The binder covers a patch of helix and neighbouring loops on a putative zinc ribbon domain-containing protein from Vagococcus salmoninarum, a surface where hydrophobic side chains lie among acidic ones. Every structure and binding outcome here comes from prediction, and none has been measured.

The target sequence is: MDKNCQSCGMPLIKKGQSQQGTEKDQSLSWHFCHLCYLDGAFCAPEMTMEEMLTIGKVGIQESNNHPLVKKLMIWGYPFQLKKLKRWQA

The starting binder, a 115-residue nanobody, is: EVQLVESGGGLVQTGDSLRLSCAASGSTRPIIMMAWFRQAPGKQRELVARVILTGTTGYADFAKVRFTISRDTAKQTVYLQMSSLRPEDTAVYYCAVINFGGVYWGQGTQVTVSS

Backbone model:
Amino acid sequence: MDKNCQSCGMPLIKKGQSQQGTEKDQSLSWHFCHLCYLDGAFCAPEMTMEEMLTIGKVGIQESNNHPLVKKLMIWGYPFQLKKLKRWQA
Amino acid sequence: EVQLVESGGGLVQTGDSLRLSCAASGSTRPIIMMAWFRQAPGKQRELVARVILTGTTGYADFAKVRFTISRDTAKQTVYLQMSSLRPEDTAVYYCAVINFGGVYWGQGTQVTVSS
Repeated sequence: MDKNCQSCGMPLIKKGQSQQGTEKDQSLSWHFCHLCYLDGAFCAPEMTMEEMLTIGKVGIQESNNHPLVKKLMIWGYPFQLKKLKRWQA
Repeated sequence: EVQLVESGGGLVQTGDSLRLSCAASGSTRPIIMMAWFRQAPGKQRELVARVILTGTTGYADFAKVRFTISRDTAKQTVYLQMSSLRPEDTAVYYCAVINFGGVYWGQGTQVTVSS
């Protein structure tokens, strides 16, 4: 199982709780989170990587992290995102 | 945490138009996506249309020509304009909202299209 969602980069396990999306048979996804992936499909398959960057940066700002940590996460996010399976062509 | 109020459903005739509305309230986090789904008797729930935070829209193939999703950001309300309705569009239509905390569903509004 991947540690981070291969679509948006969020952790698939948070404080012992699953953040995994679902496959068509309702089993938990090994690759994608519940905000990105449902019933074996991406919730917004037409989304561009640039749009995911915008959305993911908002998510980092809204997270429960120290402001300096958030700033570092946002600076690194484009590099993380382009390595994720969804965005590799 | 997010409450959804759907409206605009009803009984119409083939060829008529309807506009569905869904007002979201109580979201303390930014809304990522607002969407319409439908479920006809004996069928699984299926996506109709969605709009994401950036304003980009997506549609199921059956909806591309006849349906338009739009959002009023100030009111946190999403609309589905349905045109040229057919009996096969008969279903309960559900509003869905995704924020950074989760996925939230409305109770549904019935749309019935008679021939």

Numbering runs sequentially along each chain, not by an antibody scheme. The target offers Glu51, Thr54, Ile55, Val58, Gly59 and Glu62 on the helix, and His34, Leu35, Leu38 and the stretch from Cys43 to Met47 in loops. Each trial makes its swaps in the running best, initially the starting binder.

Does I32V+F100R favour or disfavour binding to the target? It is predicted to disfavour binding strongly. In the running best, Ile32 of CDR1 rests on the target's Ile55, and Phe100 of CDR3 covers the target's Ile55, Val58 and Gly59. The variant cannot be placed reliably, so its contacts are unknown. Shortening one side chain and charging the other plausibly spoils the fit to this nonpolar patch.

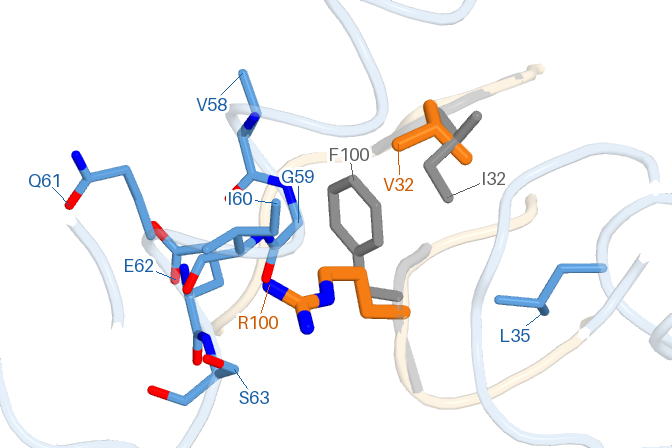
F100R and I32V are laid onto the earlier pose near target Val58, Gly59 and Glu62, with old side chains gray, new ones orange and target residues blue. Throughout, dashed lines are the polar contacts of just the one model drawn; some don't hold up in repeat predictions, and the text doesn't count them.

L53V+F100Y: keep or toss, binding-wise? Toss; predicted binding worsens. The binder's Leu53, in CDR2, and Phe100 both lean on the target's Ile55, and no dependable pose emerges once they change. Valine has less reach and tyrosine adds a polar hydroxyl, so either could be responsible.

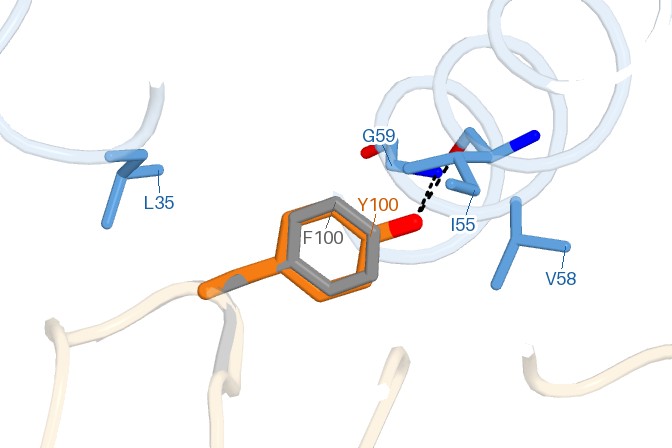
F100Y is shown with target Leu35, Ile55, Val58 and Gly59.

Does I52A+G102E make this binder stickier to the target? No, it is modelled as far less sticky. Ile52 in CDR2 sits against the target's Met47 and Glu51, while Gly102 in CDR3 grazes the target's His34 and Leu35. The variant's position is uncertain, but alanine may leave a gap, and glutamate brings bulk and charge where there was no side chain.

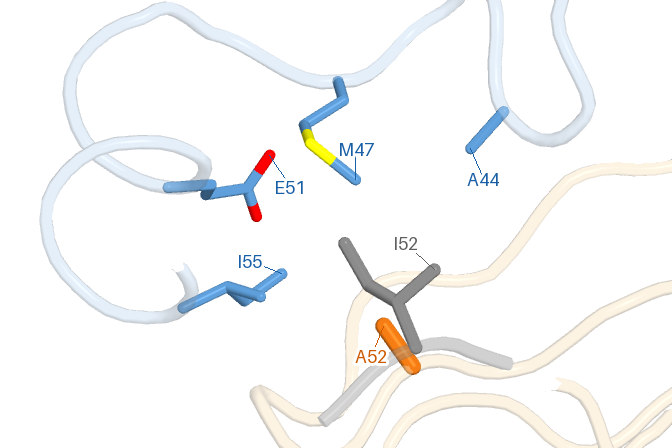
I52A is laid onto the earlier pose among target Ala44, Met47, Glu51 and Ile55.

Would I98T+G102P+V103Y be a step backward for this binder? Yes, computed binding worsens sharply. All three swaps fall in CDR3, where Ile98 meets the target's Leu35 and Cys43, and Gly102 and Val103 skim the target's His34 and Leu35. Threonine may weaken the hydrophobic contact and proline may distort the loop, but without a trustworthy pose no single swap can be blamed.

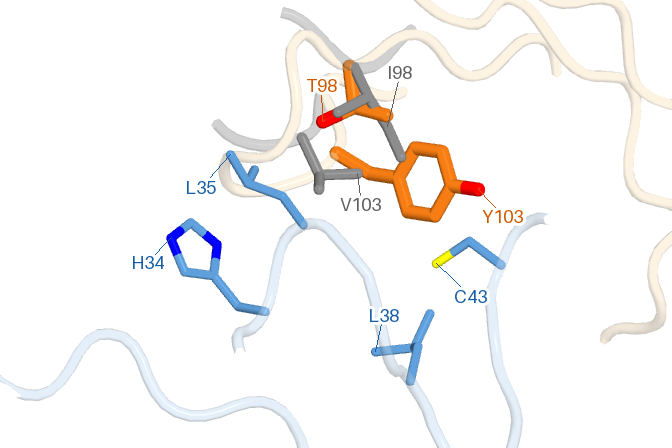
V103Y and I98T are laid onto the earlier pose beside target His34, Leu35, Leu38 and Cys43.

Does L53F+V103W improve binding to the target? Yes, the predicted gain is large, and this becomes the running best. Where the binder's Leu53 meets only Ile55 on the target helix, Phe53 spreads across Glu51, Thr54 and Ile55. In CDR3, the marginal Val103 gives way to a tryptophan that lies on the target's Leu38 and Cys43 and hydrogen bonds to its His34 backbone. The binder's Ile52 and Thr54 give up some packing, but the larger rings appear to repay that by covering more of both helix and loops. They arrive together, so their shares of the gain are unknown.

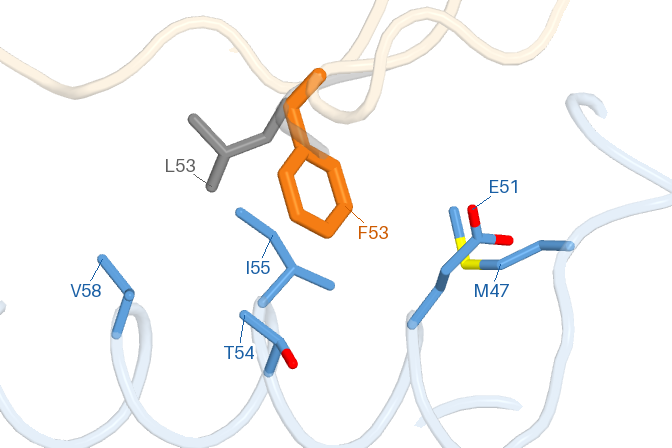
L53F is shown with target Met47, Glu51, Thr54, Ile55 and Val58.

Does P30T+N99S favour or disfavour binding? It favours predicted binding, and both swaps join the running best. In CDR1, Pro30 rests on the target's Glu62, whereas Thr30 only brushes the target's Val58 and Glu62. Position 99 in CDR3 hardly reaches the target's Leu35 before or after, and the binder's Arg50 loses a hydrogen bond to the target's Cys43 backbone. These contacts do not explain the gain.

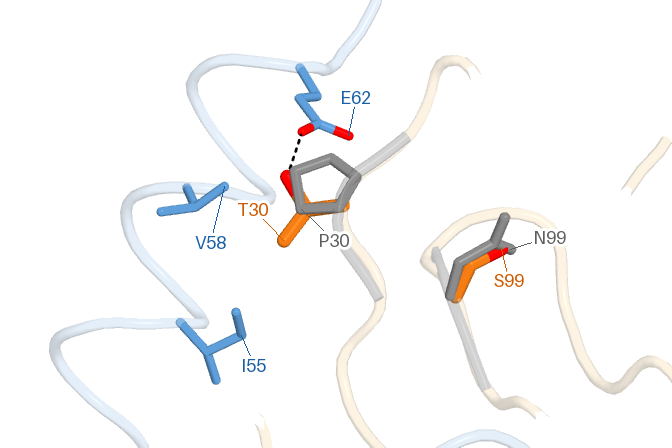
P30T and N99S are shown with target Ile55, Val58 and Glu62.

S99N+F100Y: keep or toss? Toss; binding is expected to worsen. The binder's Asn99 is as peripheral as the serine it replaces. Tyr100 retains phenylalanine's contacts with the target's Ile55, Val58 and Gly59 and adds hydrogen bonds to the helix backbone. Elsewhere, some packing is gained, but contacts with the target's Cys43, Pro45 and Met47 are lost. New hydrogen bonds need not pay off when the rest of the interface shifts.

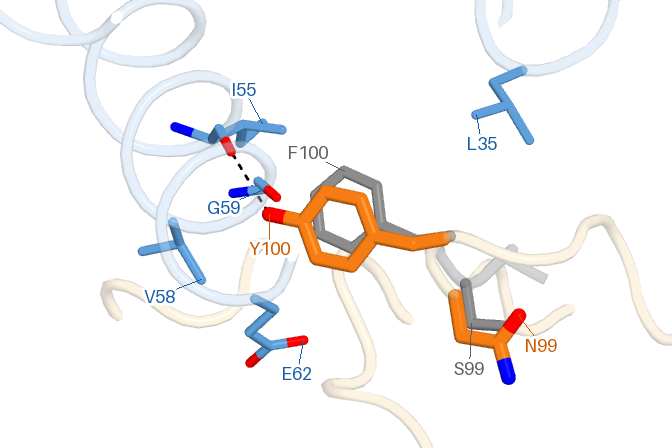
F100Y and S99N are shown with target Leu35, Ile55, Val58 and Gly59.

Does T56N+I98M+S99N make this binder stickier? Yes, it is predicted to be stickier, and it takes over as the running best. In CDR2, Asn56 gives up threonine's hydrogen bond to the target's Glu51. In CDR3, Met98 keeps the target's Leu35 but releases its Cys43, and the restored Asn99 stays marginal. The binder's Met33 moves from the target's Cys43 to its Ala44, while the binder's Arg50 and Ile52 lose some packing. The framework also joins in, with Phe37 meeting the target's Cys43 and Gln44 hydrogen bonding to the target's Asp39 backbone. This broader footprint may explain the gain, though no one swap can claim it.

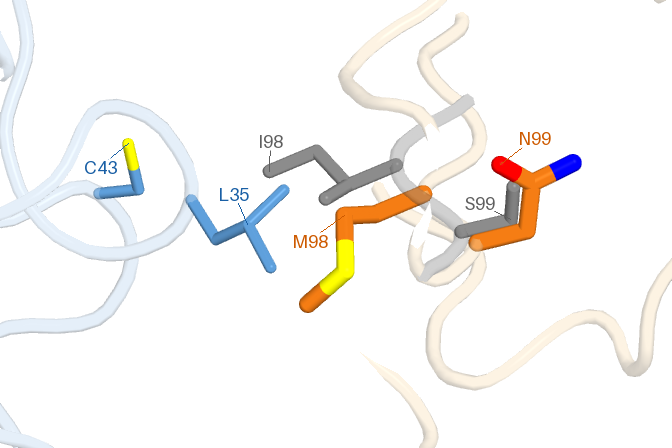
I98M and S99N are shown with target Leu35 and Cys43.

Would T30G+G58P+W103D be a step backward? Yes, a long one for modelled binding. In the running best, Thr30 now hydrogen bonds to the target's Glu62, and Gly58 in CDR2 just reaches the target's Glu46. The binder's Trp103 covers the target's Leu35, Leu38 and Cys43 and bonds to the Leu35 backbone. The variant finds no convincing pose. A small, charged aspartate seems a poor substitute on that hydrophobic patch, and the other swaps may upset loop shape.

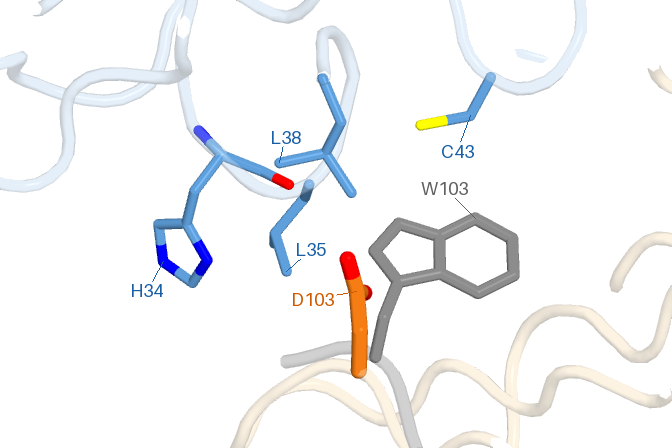
W103D is laid onto the earlier pose beside target His34, Leu35, Leu38 and Cys43.

Does R50W+T57E improve binding? No, it makes predicted binding much worse. Arg50 in CDR2 forms salt bridges with the target's Glu46 and Glu51. Tryptophan lies along the target's Ala44, Pro45 and Glu46 but cannot pair their charge. The binder's Thr57 has only a glancing contact, and Glu57 holds none steadily. Removing a positive charge and adding a negative one probably suits this acidic area badly, and several framework contacts vanish too.

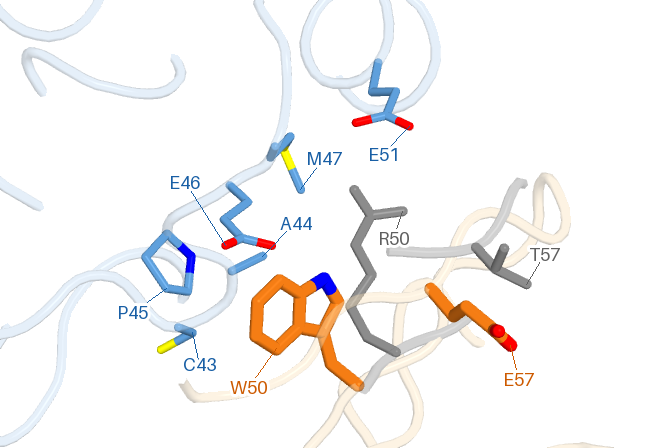
R50W and T57E are shown with target Ala44, Pro45, Glu46 and Glu51.

Does I52T+N99G favour or disfavour binding? It heavily disfavours computed binding. The binder's Ile52 presses on the target's Glu51, and Asn99 lies at the fringe of the target's Leu35. With no reliable pose for the variant, one can only infer that threonine is too small or polar, or that glycine loosens CDR3.

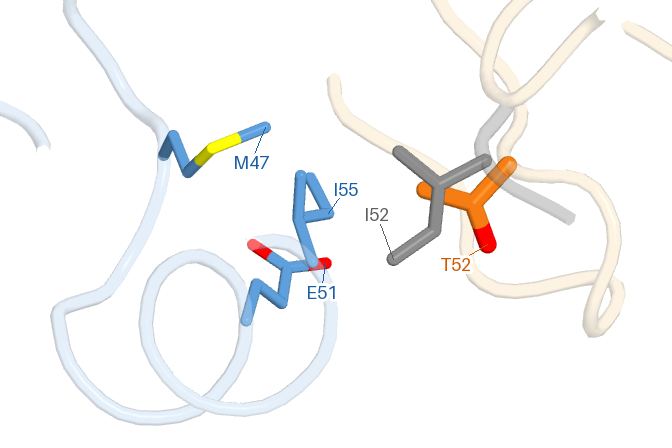
I52T is laid onto the earlier pose near target Met47, Glu51 and Ile55.

I52V+F100I: keep or toss? Toss; modelled binding weakens. The binder's shorter Val52 only grazes the target's Met47, Glu51 and Ile55. Ile100 retains the target's Gly59 and Glu62 but loses its Ile55 and Val58, and some framework packing goes as well. Both swaps preserve hydrophobic character, which suggests that reach and shape also matter.

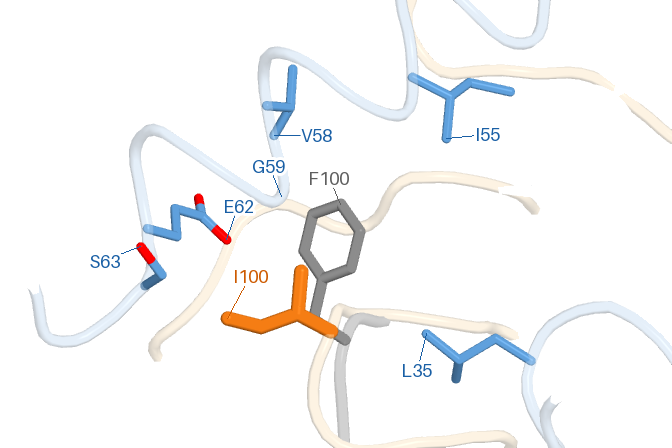
F100I is shown with target Ile55, Val58, Gly59 and Glu62.

Does I52W+F100L make the binder stickier? No, it is expected to be much less sticky. The binder's Trp52 trades the target's Glu51 for its Ala44, Met47 and Ile55, while Leu100 keeps only Gly59 of the four target residues under Phe100. Despite gains at the binder's Thr30 and Asn56, its Phe37 and Gln44 lose their holds. The missing ring at 100, the bulk at 52, or both may be the cause.

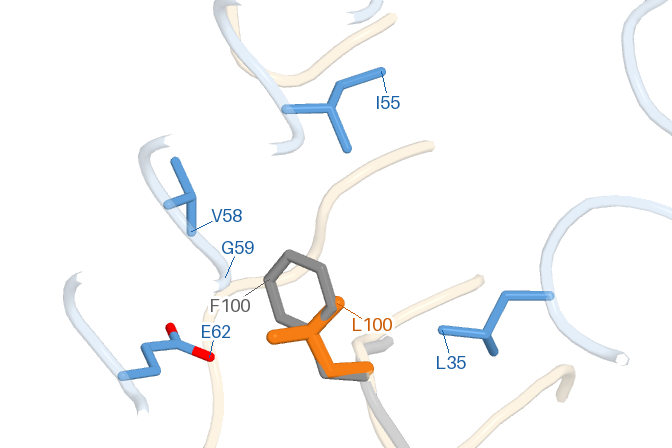
F100L is shown with target Ile55, Val58, Gly59 and Glu62.

Would R50S+N56W+T57Y be a step backward? Yes, predicted binding falls steeply. Among these CDR2 swaps, Trp56 gains broad contact with the target's Ala44, Glu46, Met47 and Glu51, Tyr57 finds no lasting partner, and Ser50 barely reaches the target's Cys43. The added packing apparently cannot make up for losing both of arginine's salt bridges along with framework contacts.

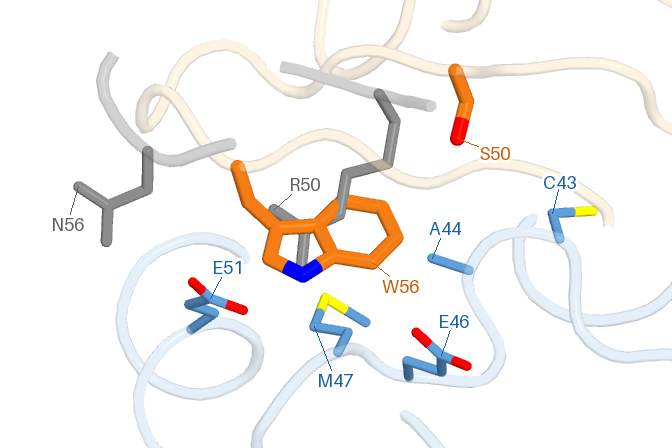
N56W and R50S are shown with target Cys43, Ala44, Glu46, Met47 and Glu51.

Does R50L+N56D+Y59L improve binding? No, computed binding is far worse, and the variant has no credible placement. In CDR2, leucine cannot form the salt bridges of Arg50, and Asp56 puts a negative charge where asparagine brushes the target's Glu51. Charge mismatch is a likely cause, though replacing the binder's Tyr59, at the edge of the target's Glu46, may contribute.

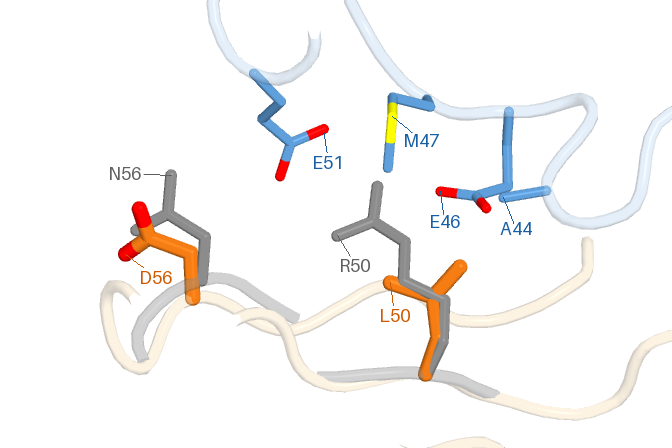
R50L and N56D are laid onto the earlier pose near target Ala44, Glu46, Met47 and Glu51.

Does N56L+G101R favour or disfavour binding? It is predicted to disfavour it. The binder's Leu56 sits more firmly on the target's Glu51 than asparagine does, while Arg101 in CDR3, like the glycine before it, makes only faint contact around the target's His34. Framework residues Phe37 and Leu47 lose packing on the target's Cys43, Pro45 and Glu46, which may outweigh new contacts at the binder's Thr30 and Gln44.

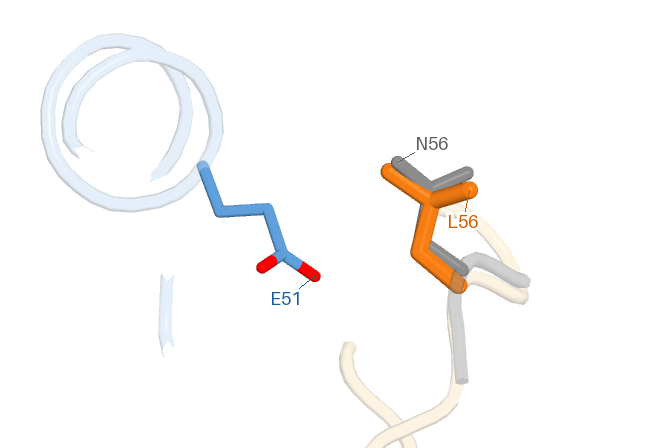
N56L is shown with target Glu51.

M98V+F100Y: keep or toss? Toss; expected binding worsens greatly. The binder's Val98 scarcely reaches the target's Leu35, on which methionine rests. Tyr100 again bonds to the backbone of the target's Ile55 and Gly59, but drops its contact with Glu62 on that helix. The binder's Met33, Phe37 and Gln44 also lose their partners, so a weaker grip on the target's loops may be the larger cost.

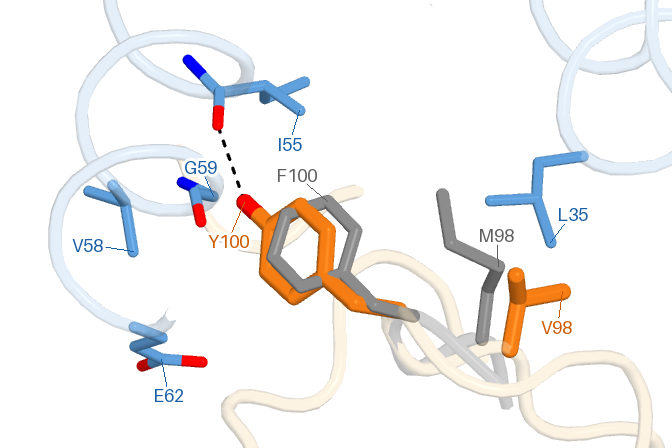
F100Y and M98V are shown with target Leu35, Ile55, Val58, Gly59 and Glu62.

Does I52L+G101S make the binder stickier? No, it is modelled as less sticky. The binder's Leu52 leaves the target's Glu51 for its Met47 and Ile55, and Ser101 only skims the target's His34, as glycine does. The binder's Thr30 gains contacts while its Phe37 and Leu47 lose some, hinting that even modest swaps can change how the framework sits.

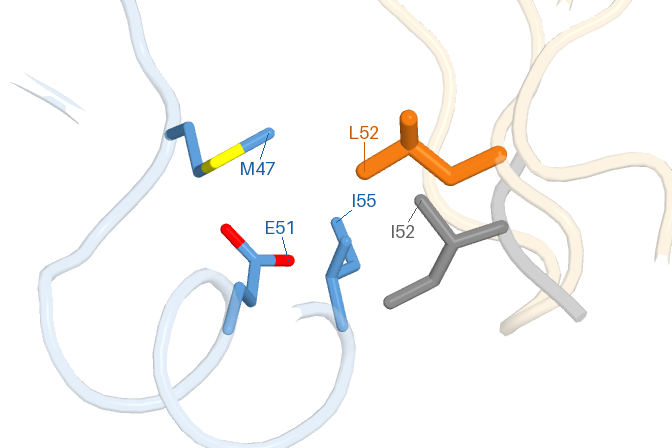
I52L is shown with target Met47, Glu51 and Ile55.

The best design overall comes from the eighth trial and is predicted to bind far better than the start, with a confidently modelled interface. It carries P30T+L53F+T56N+I98M+V103W, position 99 having returned to asparagine.

Its sequence is: EVQLVESGGGLVQTGDSLRLSCAASGSTRTIIMMAWFRQAPGKQRELVARVIFTGNTGYADFAKVRFTISRDTAKQTVYLQMSSLRPEDTAVYYCAVMNFGGWYWGQGTQVTVSS

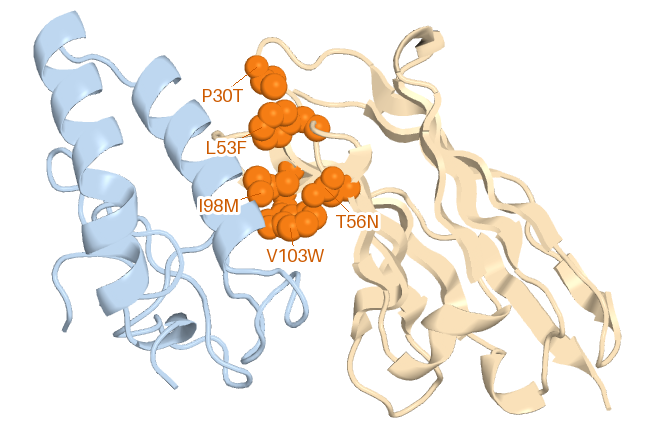
The whole final complex is shown with the target pale blue, the binder pale orange and the side chains that differ from the start as orange spheres.

Against this target, the predictions favour aromatic rings on two hydrophobic patches and a positive charge between them. The binder's Phe53 and Phe100, assisted by Ile32, cover the target helix around Ile55 and Val58. Its Trp103 and long, nonpolar Met98 cover the target loop around Leu35. Its Arg50 pairs with the target's Glu46 and Glu51, with isoleucine the preferred neighbour at 52. The binder's Thr30 and Gln44 add hydrogen bonds, while its Met33, Phe37 and Leu47 hold the target's stretch from Cys43 to Glu46.

The predictions disfavour every variant that replaces the binder's Arg50, Ile52 or Phe100, even conservatively, and every one that adds an acidic side chain, although each such swap comes with others. They also argue against buying a local hydrogen bond or extra packing at the expense of the salt bridges or the framework's hold on the target loops.